The starting design was a 78-residue minibinder that laid two helices against an HPt domain-containing protein from a Chitinophagaceae bacterium.

Target sequence: MSYNFNPRIDRDFIISMYEEDYPYIAEVFSTTYNQLEPELQLLKQTYFKNDLEATRRLVHKLKPAYGFVGLKEIEALCQDFENRCQTATTTSDLSASFHALMPALEEGCDIIKQEIEKLTAYKP

Starting binder: MISESERDQKFVNLIFRIINRATDRLKRLIKSGVPFPKELFRLLDDYLDIVKPFGTEDGPGGEIYDSAKRRYRELKKQ

The predicted pose of the binder on its target:
Amino acid sequence: MSYNFNPRIDRDFIISMYEEDYPYIAEVFSTTYNQLEPELQLLKQTYFKNDLEATRRLVHKLKPAYGFVGLKEIEALCQDFENRCQTATTTSDLSASFHALMPALEEGCDIIKQEIEKLTAYKP
Amino acid sequence: MISESERDQKFVNLIFRIINRATDRLKRLIKSGVPFPKELFRLLDDYLDIVKPFGTEDGPGGEIYDSAKRRYRELKKQ
């Protein structure tokens, strides 16, 4: 039986990078999730405290985490937000971008959490 | 609650493990003569860029990756 990733996850990337080592893939997803979960809460706090540079730094760190698990669309949203930070003077300049980004980041975390459960249950 | 520094270190450790395993795979592909794995090199470049803010540019992951790239270039010259 082959393993089926959530369709939002780039399967070709996952296999290209991690081969078919599903216990290792589960470790990558778990460690990534543990990094992301507290960082999303900190990102909200930092943004609403109007700390533009700290907000940018947090998104910069979150970006590759979504990349590791093949969530390329969310990684790209992080890159776009980071680019907009370069021309912003306050966090209010980013309001539309942030309110689009934050639900996508949270959805991504949910996808990762569900995938960990699937990976843990998978018996080839 | 673990600190930001502790979470970052665990994440960086994961990144280095990913780089090391991918580089070992690149070494095997180079030895077997498999065509250039551009997507794998692109991803390793992204991972090394991620770890730069943590002062790891000259770390063992970077050295392994650079060695694999150099070997691949040498193989392609033949």

The binder's first helix set Phe11, Leu14, Ile15 and Ile18 against a largely hydrophobic surface, while its arginines paired with the target's Glu19, Asp21 and Glu27. The second helix reached the target's Phe13, Met17, Pro64 and Phe68. All structures and outcomes here were computed, and binding was never measured. Substituted residues always belong to the binder.

The first step changed phenylalanine 11 to leucine and arginine 25 to alanine. Phe11 had touched the target's Gln35, Ala65 and Phe68, while Arg25 bonded to Glu19 and the Ser16 backbone. The variant ranked below the start and could not be placed reliably. Losing either the ring or the salt bridge may have been responsible.

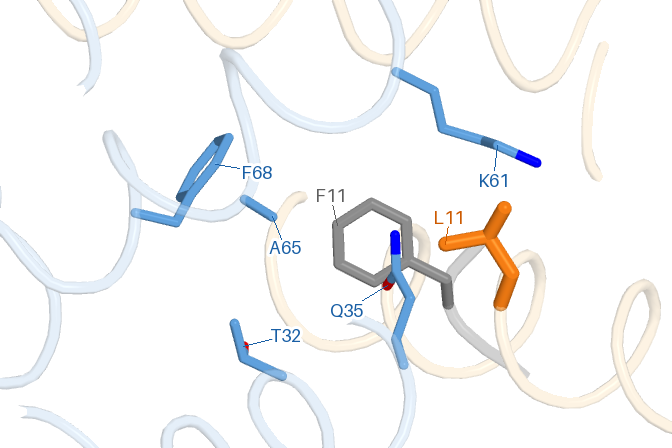
Phenylalanine 11 to leucine near Gln35, Ala65 and Phe68, with old side chains gray, new ones orange and target residues blue. Here and below, any dashes link polar atoms that lie close in one sampled model; only those that persist from model to model count as bonds in the text.

Next, glutamate 39 to arginine and arginine 42 to tyrosine altered two residues without steady target contacts. The pair was predicted to be harmless but no real help, and was not kept. Arg39 gained a salt bridge to the target's Asp10 and touched Phe13, to no apparent benefit.

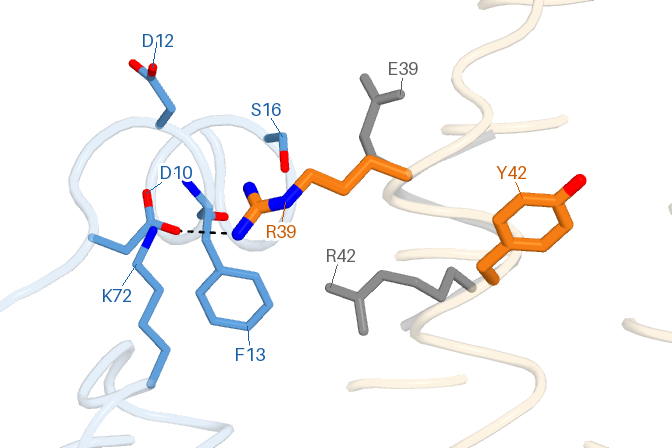
Glutamate 39 to arginine and arginine 42 to tyrosine, with target Asp10 and Phe13.

Phenylalanine 11 to tyrosine was combined with isoleucine 50 to glutamate, replacing the ring beside the target's Phe68 and a contact with Pro64. This ranked better, and both substitutions were carried forward. Tyr11 lay against the target's Thr31 and Gln35, and Glu50 against Lys61. More polar side chains may suit these neighbors, though neither was tested alone.

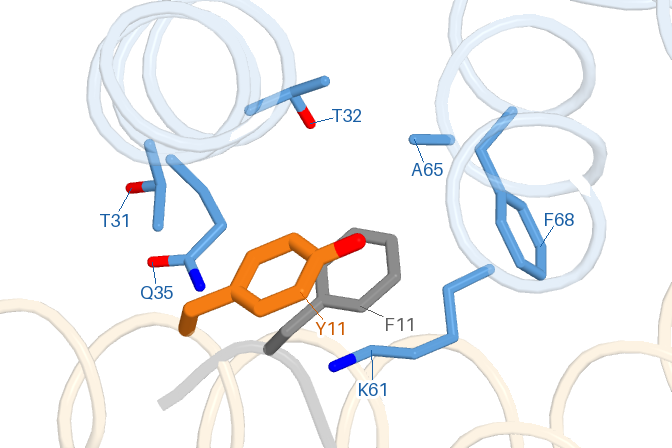
Phenylalanine 11 to tyrosine, with target Thr31, Gln35 and Phe68.

Arginine 17 to tyrosine and arginine 21 to tryptophan replaced the partners of the target's Glu27 and Asp21, both also touching Tyr24. The variant scored far below the best design so far, with its placement uncertain. Aromatic rings probably could not compensate for the salt bridges.

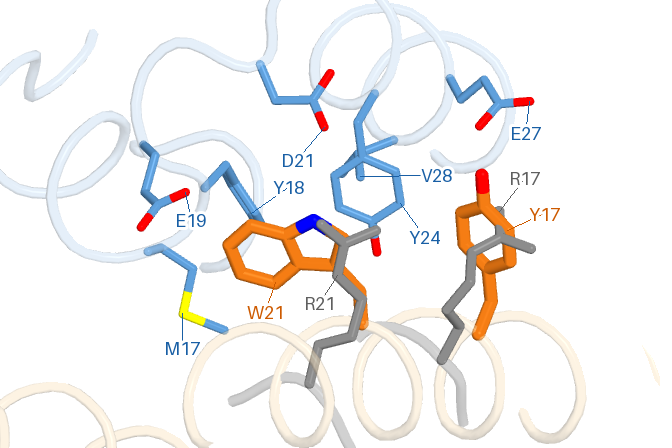
Arginine 17 to tyrosine and arginine 21 to tryptophan, with target Asp21, Tyr24 and Glu27.

The following step made isoleucine 18 to phenylalanine and arginine 25 to leucine. Ile18 had nestled among the target's Tyr18, Val28 and Phe68, and Arg25 had paired with Glu19. Predicted affinity fell sharply, and no dependable arrangement emerged. Crowding at 18, lost charge at 25, or both could explain this.

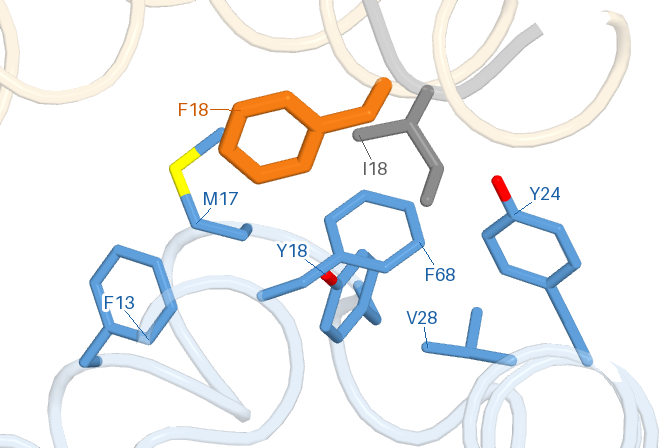
Isoleucine 18 to phenylalanine, with target Tyr18, Val28 and Phe68.

Arginine 25 to glutamine came with aspartate 49 to serine, whose old side chain hydrogen-bonded to the target's His60. The design ranked worse. Gln25 kept arginine's bond to the target's Ser16 backbone but lost Glu19, and Ser49 held no steady contact. As with alanine and leucine at 25, the missing charge was a plausible cause.

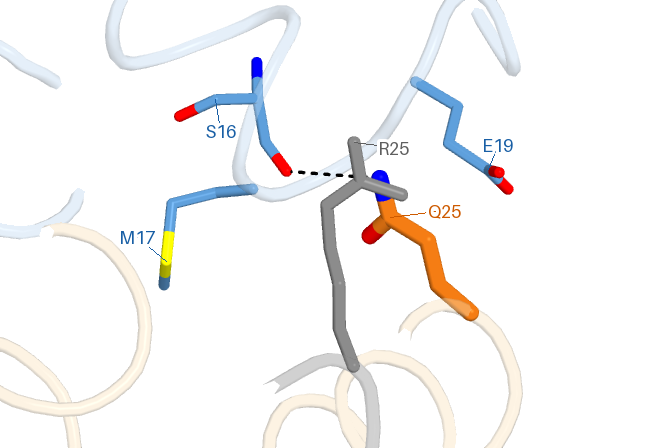
Arginine 25 to glutamine, with target Ser16 and Glu19.

Leucine 14 to phenylalanine and arginine 17 to glutamate changed residues touching the target's Val28 and Thr31, and Tyr24 and Glu27, respectively. Together they were predicted to be harmful. Phe14 kept its neighbors and added Glu27, but Glu17 only grazed Tyr24. An acid probably suited this acidic stretch poorly.

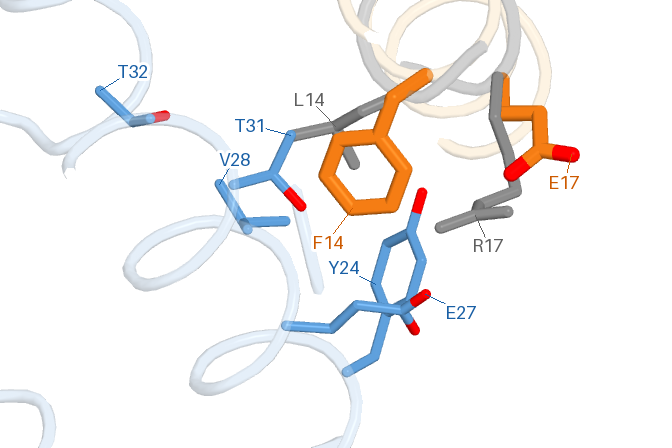
Leucine 14 to phenylalanine and arginine 17 to glutamate, with target Glu27, Val28 and Thr31.

Arginine 21 to leucine and glutamate 50 to asparagine removed charges beside the target's Asp21 and Lys61. The result ranked much worse and had no trustworthy placement. Since the starting design had bound in the model without a charge at 50, suspicion fell more on losing Arg21.

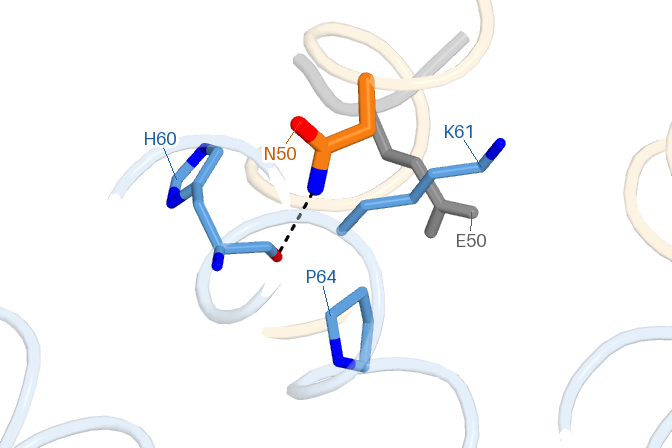
Glutamate 50 to asparagine, with target His60, Lys61 and Pro64.

Another step made tyrosine 11 to phenylalanine, tyrosine 47 to leucine and glutamate 50 to alanine. Tyr11 had touched the target's Thr31 and Gln35, and Glu50 its Lys61. Tyr47 had covered Pro64, Ala65 and Phe68 and bonded to the Pro64 backbone. Predicted affinity fell. Phe11 gained neighbors and Ala50 touched Pro64, but Leu47 retained only Phe68, suggesting that the tyrosine's reach mattered.

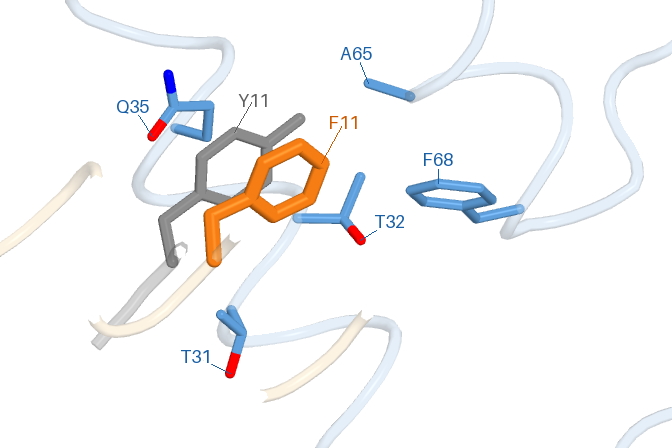
Tyrosine 11 to phenylalanine, with target Thr31, Gln35 and Phe68.

Arginine 7 to serine and glutamate 39 to asparagine altered a contact with the target's Asn34 and an acid near its Asp10. The variant scored below the best design so far. Ser7 hydrogen-bonded to the target's Gln35 and the repulsion at 39 vanished, so the contacts did not explain the decline.

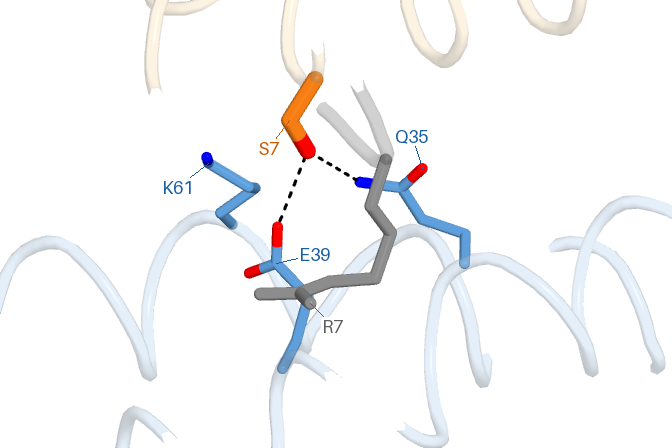
Arginine 7 to serine, the old binder overlaid on the new pose, with target Gln35, Glu39 and Lys61.

Arginine 7 to histidine, beside the target's Asn34, was then paired with leucine 14 to valine, against Val28 and Thr31. This ranked far worse, leaving the binding geometry unresolved. Valine is shorter and less favorable in helices, which may have contributed.

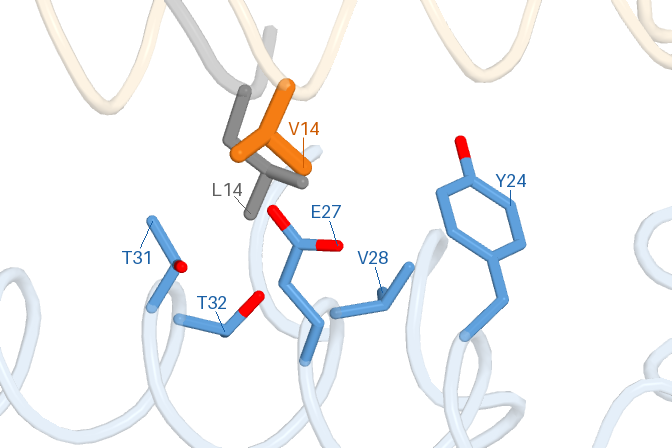
Leucine 14 to valine, with target Val28 and Thr31.

Arginine 7 to phenylalanine, tyrosine 11 to leucine and arginine 21 to isoleucine changed the residues meeting the target's Asn34, Gln35 and Asp21. They were predicted to be very harmful, and the binder could not be positioned with confidence. Three polar side chains had gone at once, so no single cause stood out.

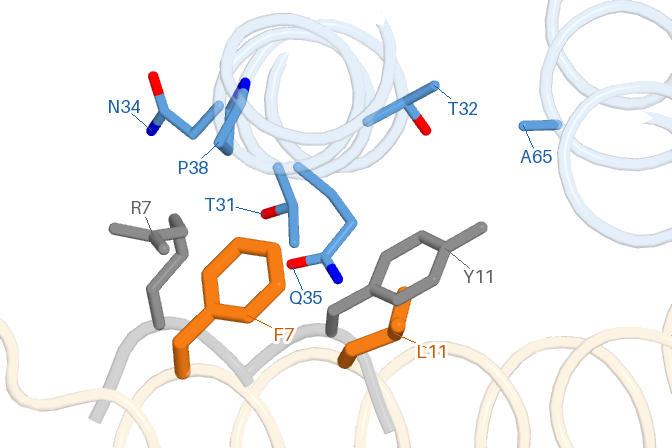
Arginine 7 to phenylalanine and tyrosine 11 to leucine, overlaid on the earlier pose, with target Asn34, Gln35 and Pro38.

Next came leucine 14 to tryptophan, arginine 21 to serine and leucine 43 to alanine. The old residues had met the target's Val28 and Thr31, Asp21 and Tyr24, and Phe13 and Gly67, respectively. The design ranked worse. The binder shifted, and Trp14 took over Tyr11's contacts with Thr31 and Gln35, perhaps displacing it. Ser21 lost the salt bridge, and Ala43 only brushed Phe13.

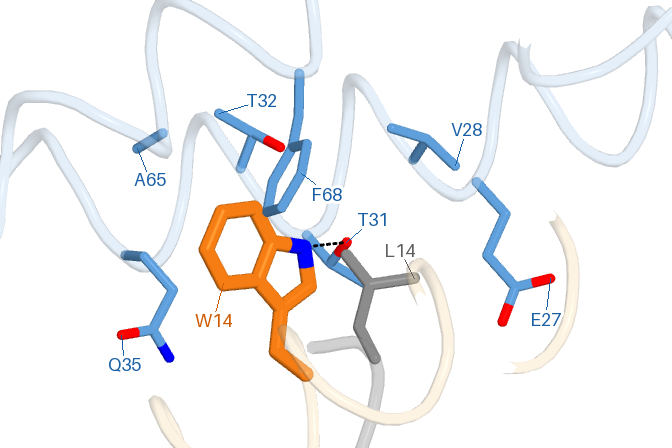
Leucine 14 to tryptophan, with target Thr31, Gln35 and Phe68.

Glutamate 4 to arginine, lysine 10 to aspartate and aspartate 46 to lysine reversed three charges. Glu4 had no steady partner, Lys10 grazed the target's Thr31, and Asp46 touched Pro64 and paired with Lys63. Predicted affinity rose sharply, and all three were kept. Lys46 formed a salt bridge with the target's Glu75, Arg4 approached its Glu39, and Asp10 still grazed Thr31. The binder's Glu57 also gained the target's Lys61. Better charge matching was the likely reason, though the credit could not be divided.

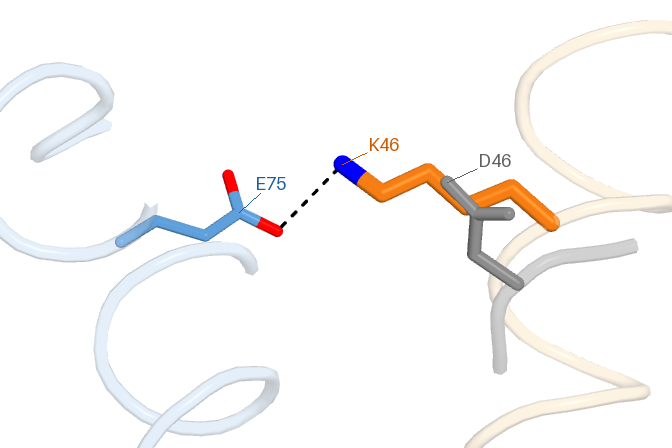
Aspartate 46 to lysine, the old binder overlaid on the new pose, with target Glu75.

Valine 12 to alanine and glycine 61 to aspartate changed a helix residue and a loop residue, neither in steady contact with the target. The variant scored above the best design so far and replaced it. Neither new residue made a steady contact either, so any benefit was presumably indirect, perhaps through alanine's preference for helices.

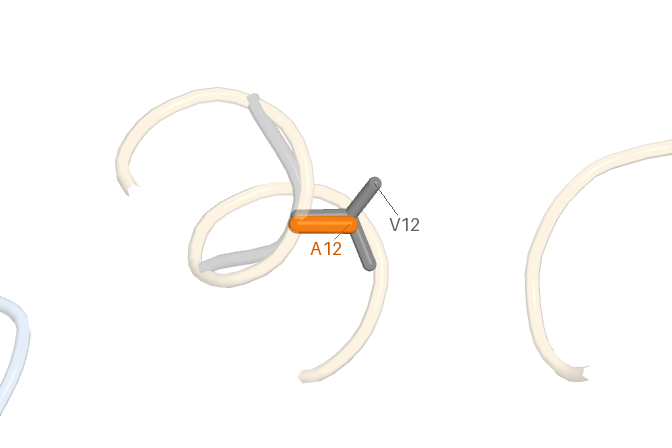
Valine 12 to alanine, with no target residue near enough to draw.

Leucine 43 to glutamate and tyrosine 47 to alanine followed. Leu43 had rested on the target's Phe13 and Met17, while Tyr47 spanned Phe13, Pro64, Gly67 and Phe68 and hydrogen-bonded to Glu75. Predicted affinity dropped steeply. Glu43 kept only Phe13 and Ala47 only Phe68, probably leaving this hydrophobic patch poorly covered.

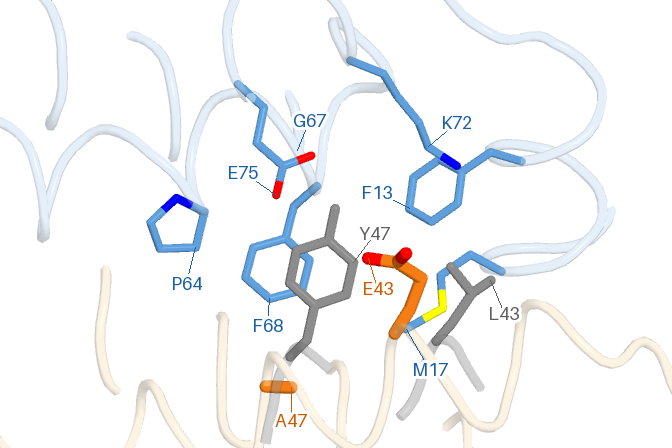
Leucine 43 to glutamate and tyrosine 47 to alanine, with target Phe13, Met17 and Phe68.

Leucine 40 to tryptophan, leucine 43 to glutamate and aspartate 49 to glutamate were tried together. Leu40 had skimmed the target's Ser16 and Met17, Leu43 had covered Phe13 and Met17, and Asp49 now lacked a steady partner. The variant ranked far worse. Trp40 bonded to the Ser16 backbone, Glu49 remained free, and Glu43 paired with the target's Lys72. That salt bridge seemed a poor exchange for leucine's hydrophobic contacts.

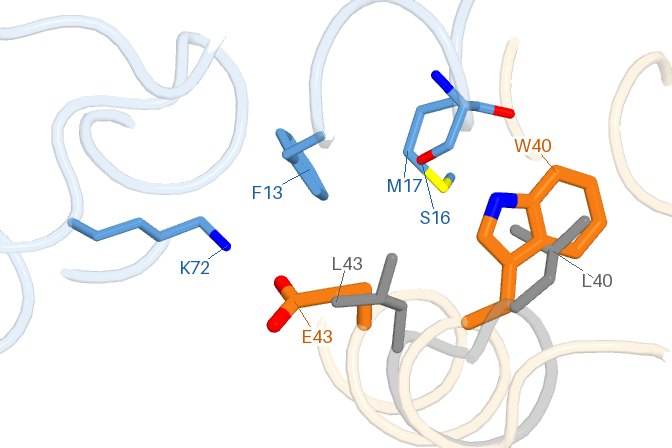
Leucine 40 to tryptophan and leucine 43 to glutamate, with target Phe13, Ser16 and Lys72.

Leucine 14 to tyrosine, arginine 17 to methionine and glutamate 50 to phenylalanine replaced contacts with the target's Val28 and Thr31 and salt bridges to Glu27 and Lys63. This scored far below the best design so far. Tyr14 hydrogen-bonded to the target's Thr32 and Val28 backbone, but Tyr11 lost both threonine contacts. Met17 on the binder found no steady partner, and Phe50 lay against the target's His60, Lys63 and Pro64. The new contacts apparently did not offset the losses.

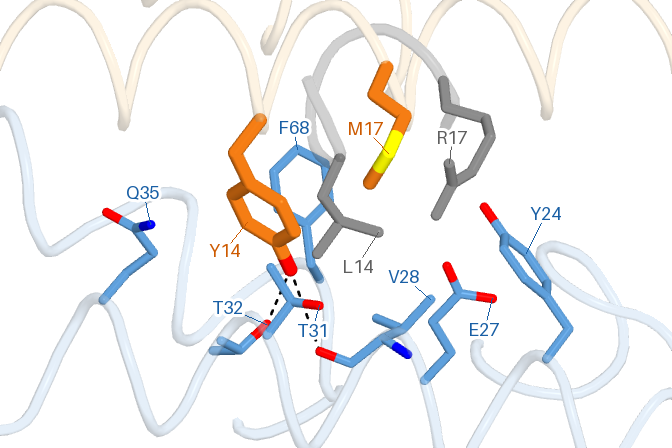
Leucine 14 to tyrosine and arginine 17 to methionine, with target Glu27, Val28 and Thr32.

The best design overall ranked far above the start, with a confidently predicted interface. It carried the substituted residues Arg4, Asp10, Tyr11, Ala12, Lys46, Glu50 and Asp61.

Final binder: MISRSERDQDYANLIFRIINRATDRLKRLIKSGVPFPKELFRLLDKYLDEVKPFGTEDGPDGEIYDSAKRRYRELKKQ

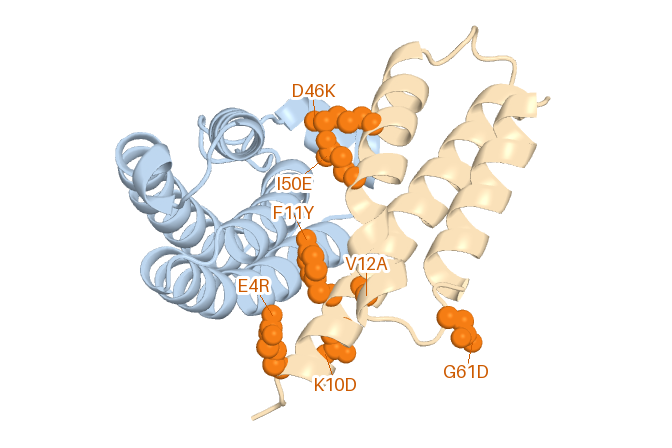
The final complex, target pale blue and binder pale orange, with side chains differing from the start as orange spheres.

Although substitutions were always tested in groups, the predictions favor a hydrophobic center bordered by matched charges. On the first helix, they favor tyrosine at 11 beside the target's Thr31 and Gln35, and medium-sized aliphatic residues at 14 and 18 against Val28. On the second, they favor leucine at 43 and tyrosine at 47 over the target's Phe13, Met17 and Phe68.

Around that center, the favored design has arginines at 17, 21 and 25 for the target's Glu27, Asp21 and Glu19, with Arg4 for Glu39, Lys46 for Glu75 and Glu50 for Lys63. The predictions argue against replacing Arg7 or those three arginines, putting aromatic rings at 14 or 18, shortening Leu14 or Tyr47, and making position 43 small or acidic.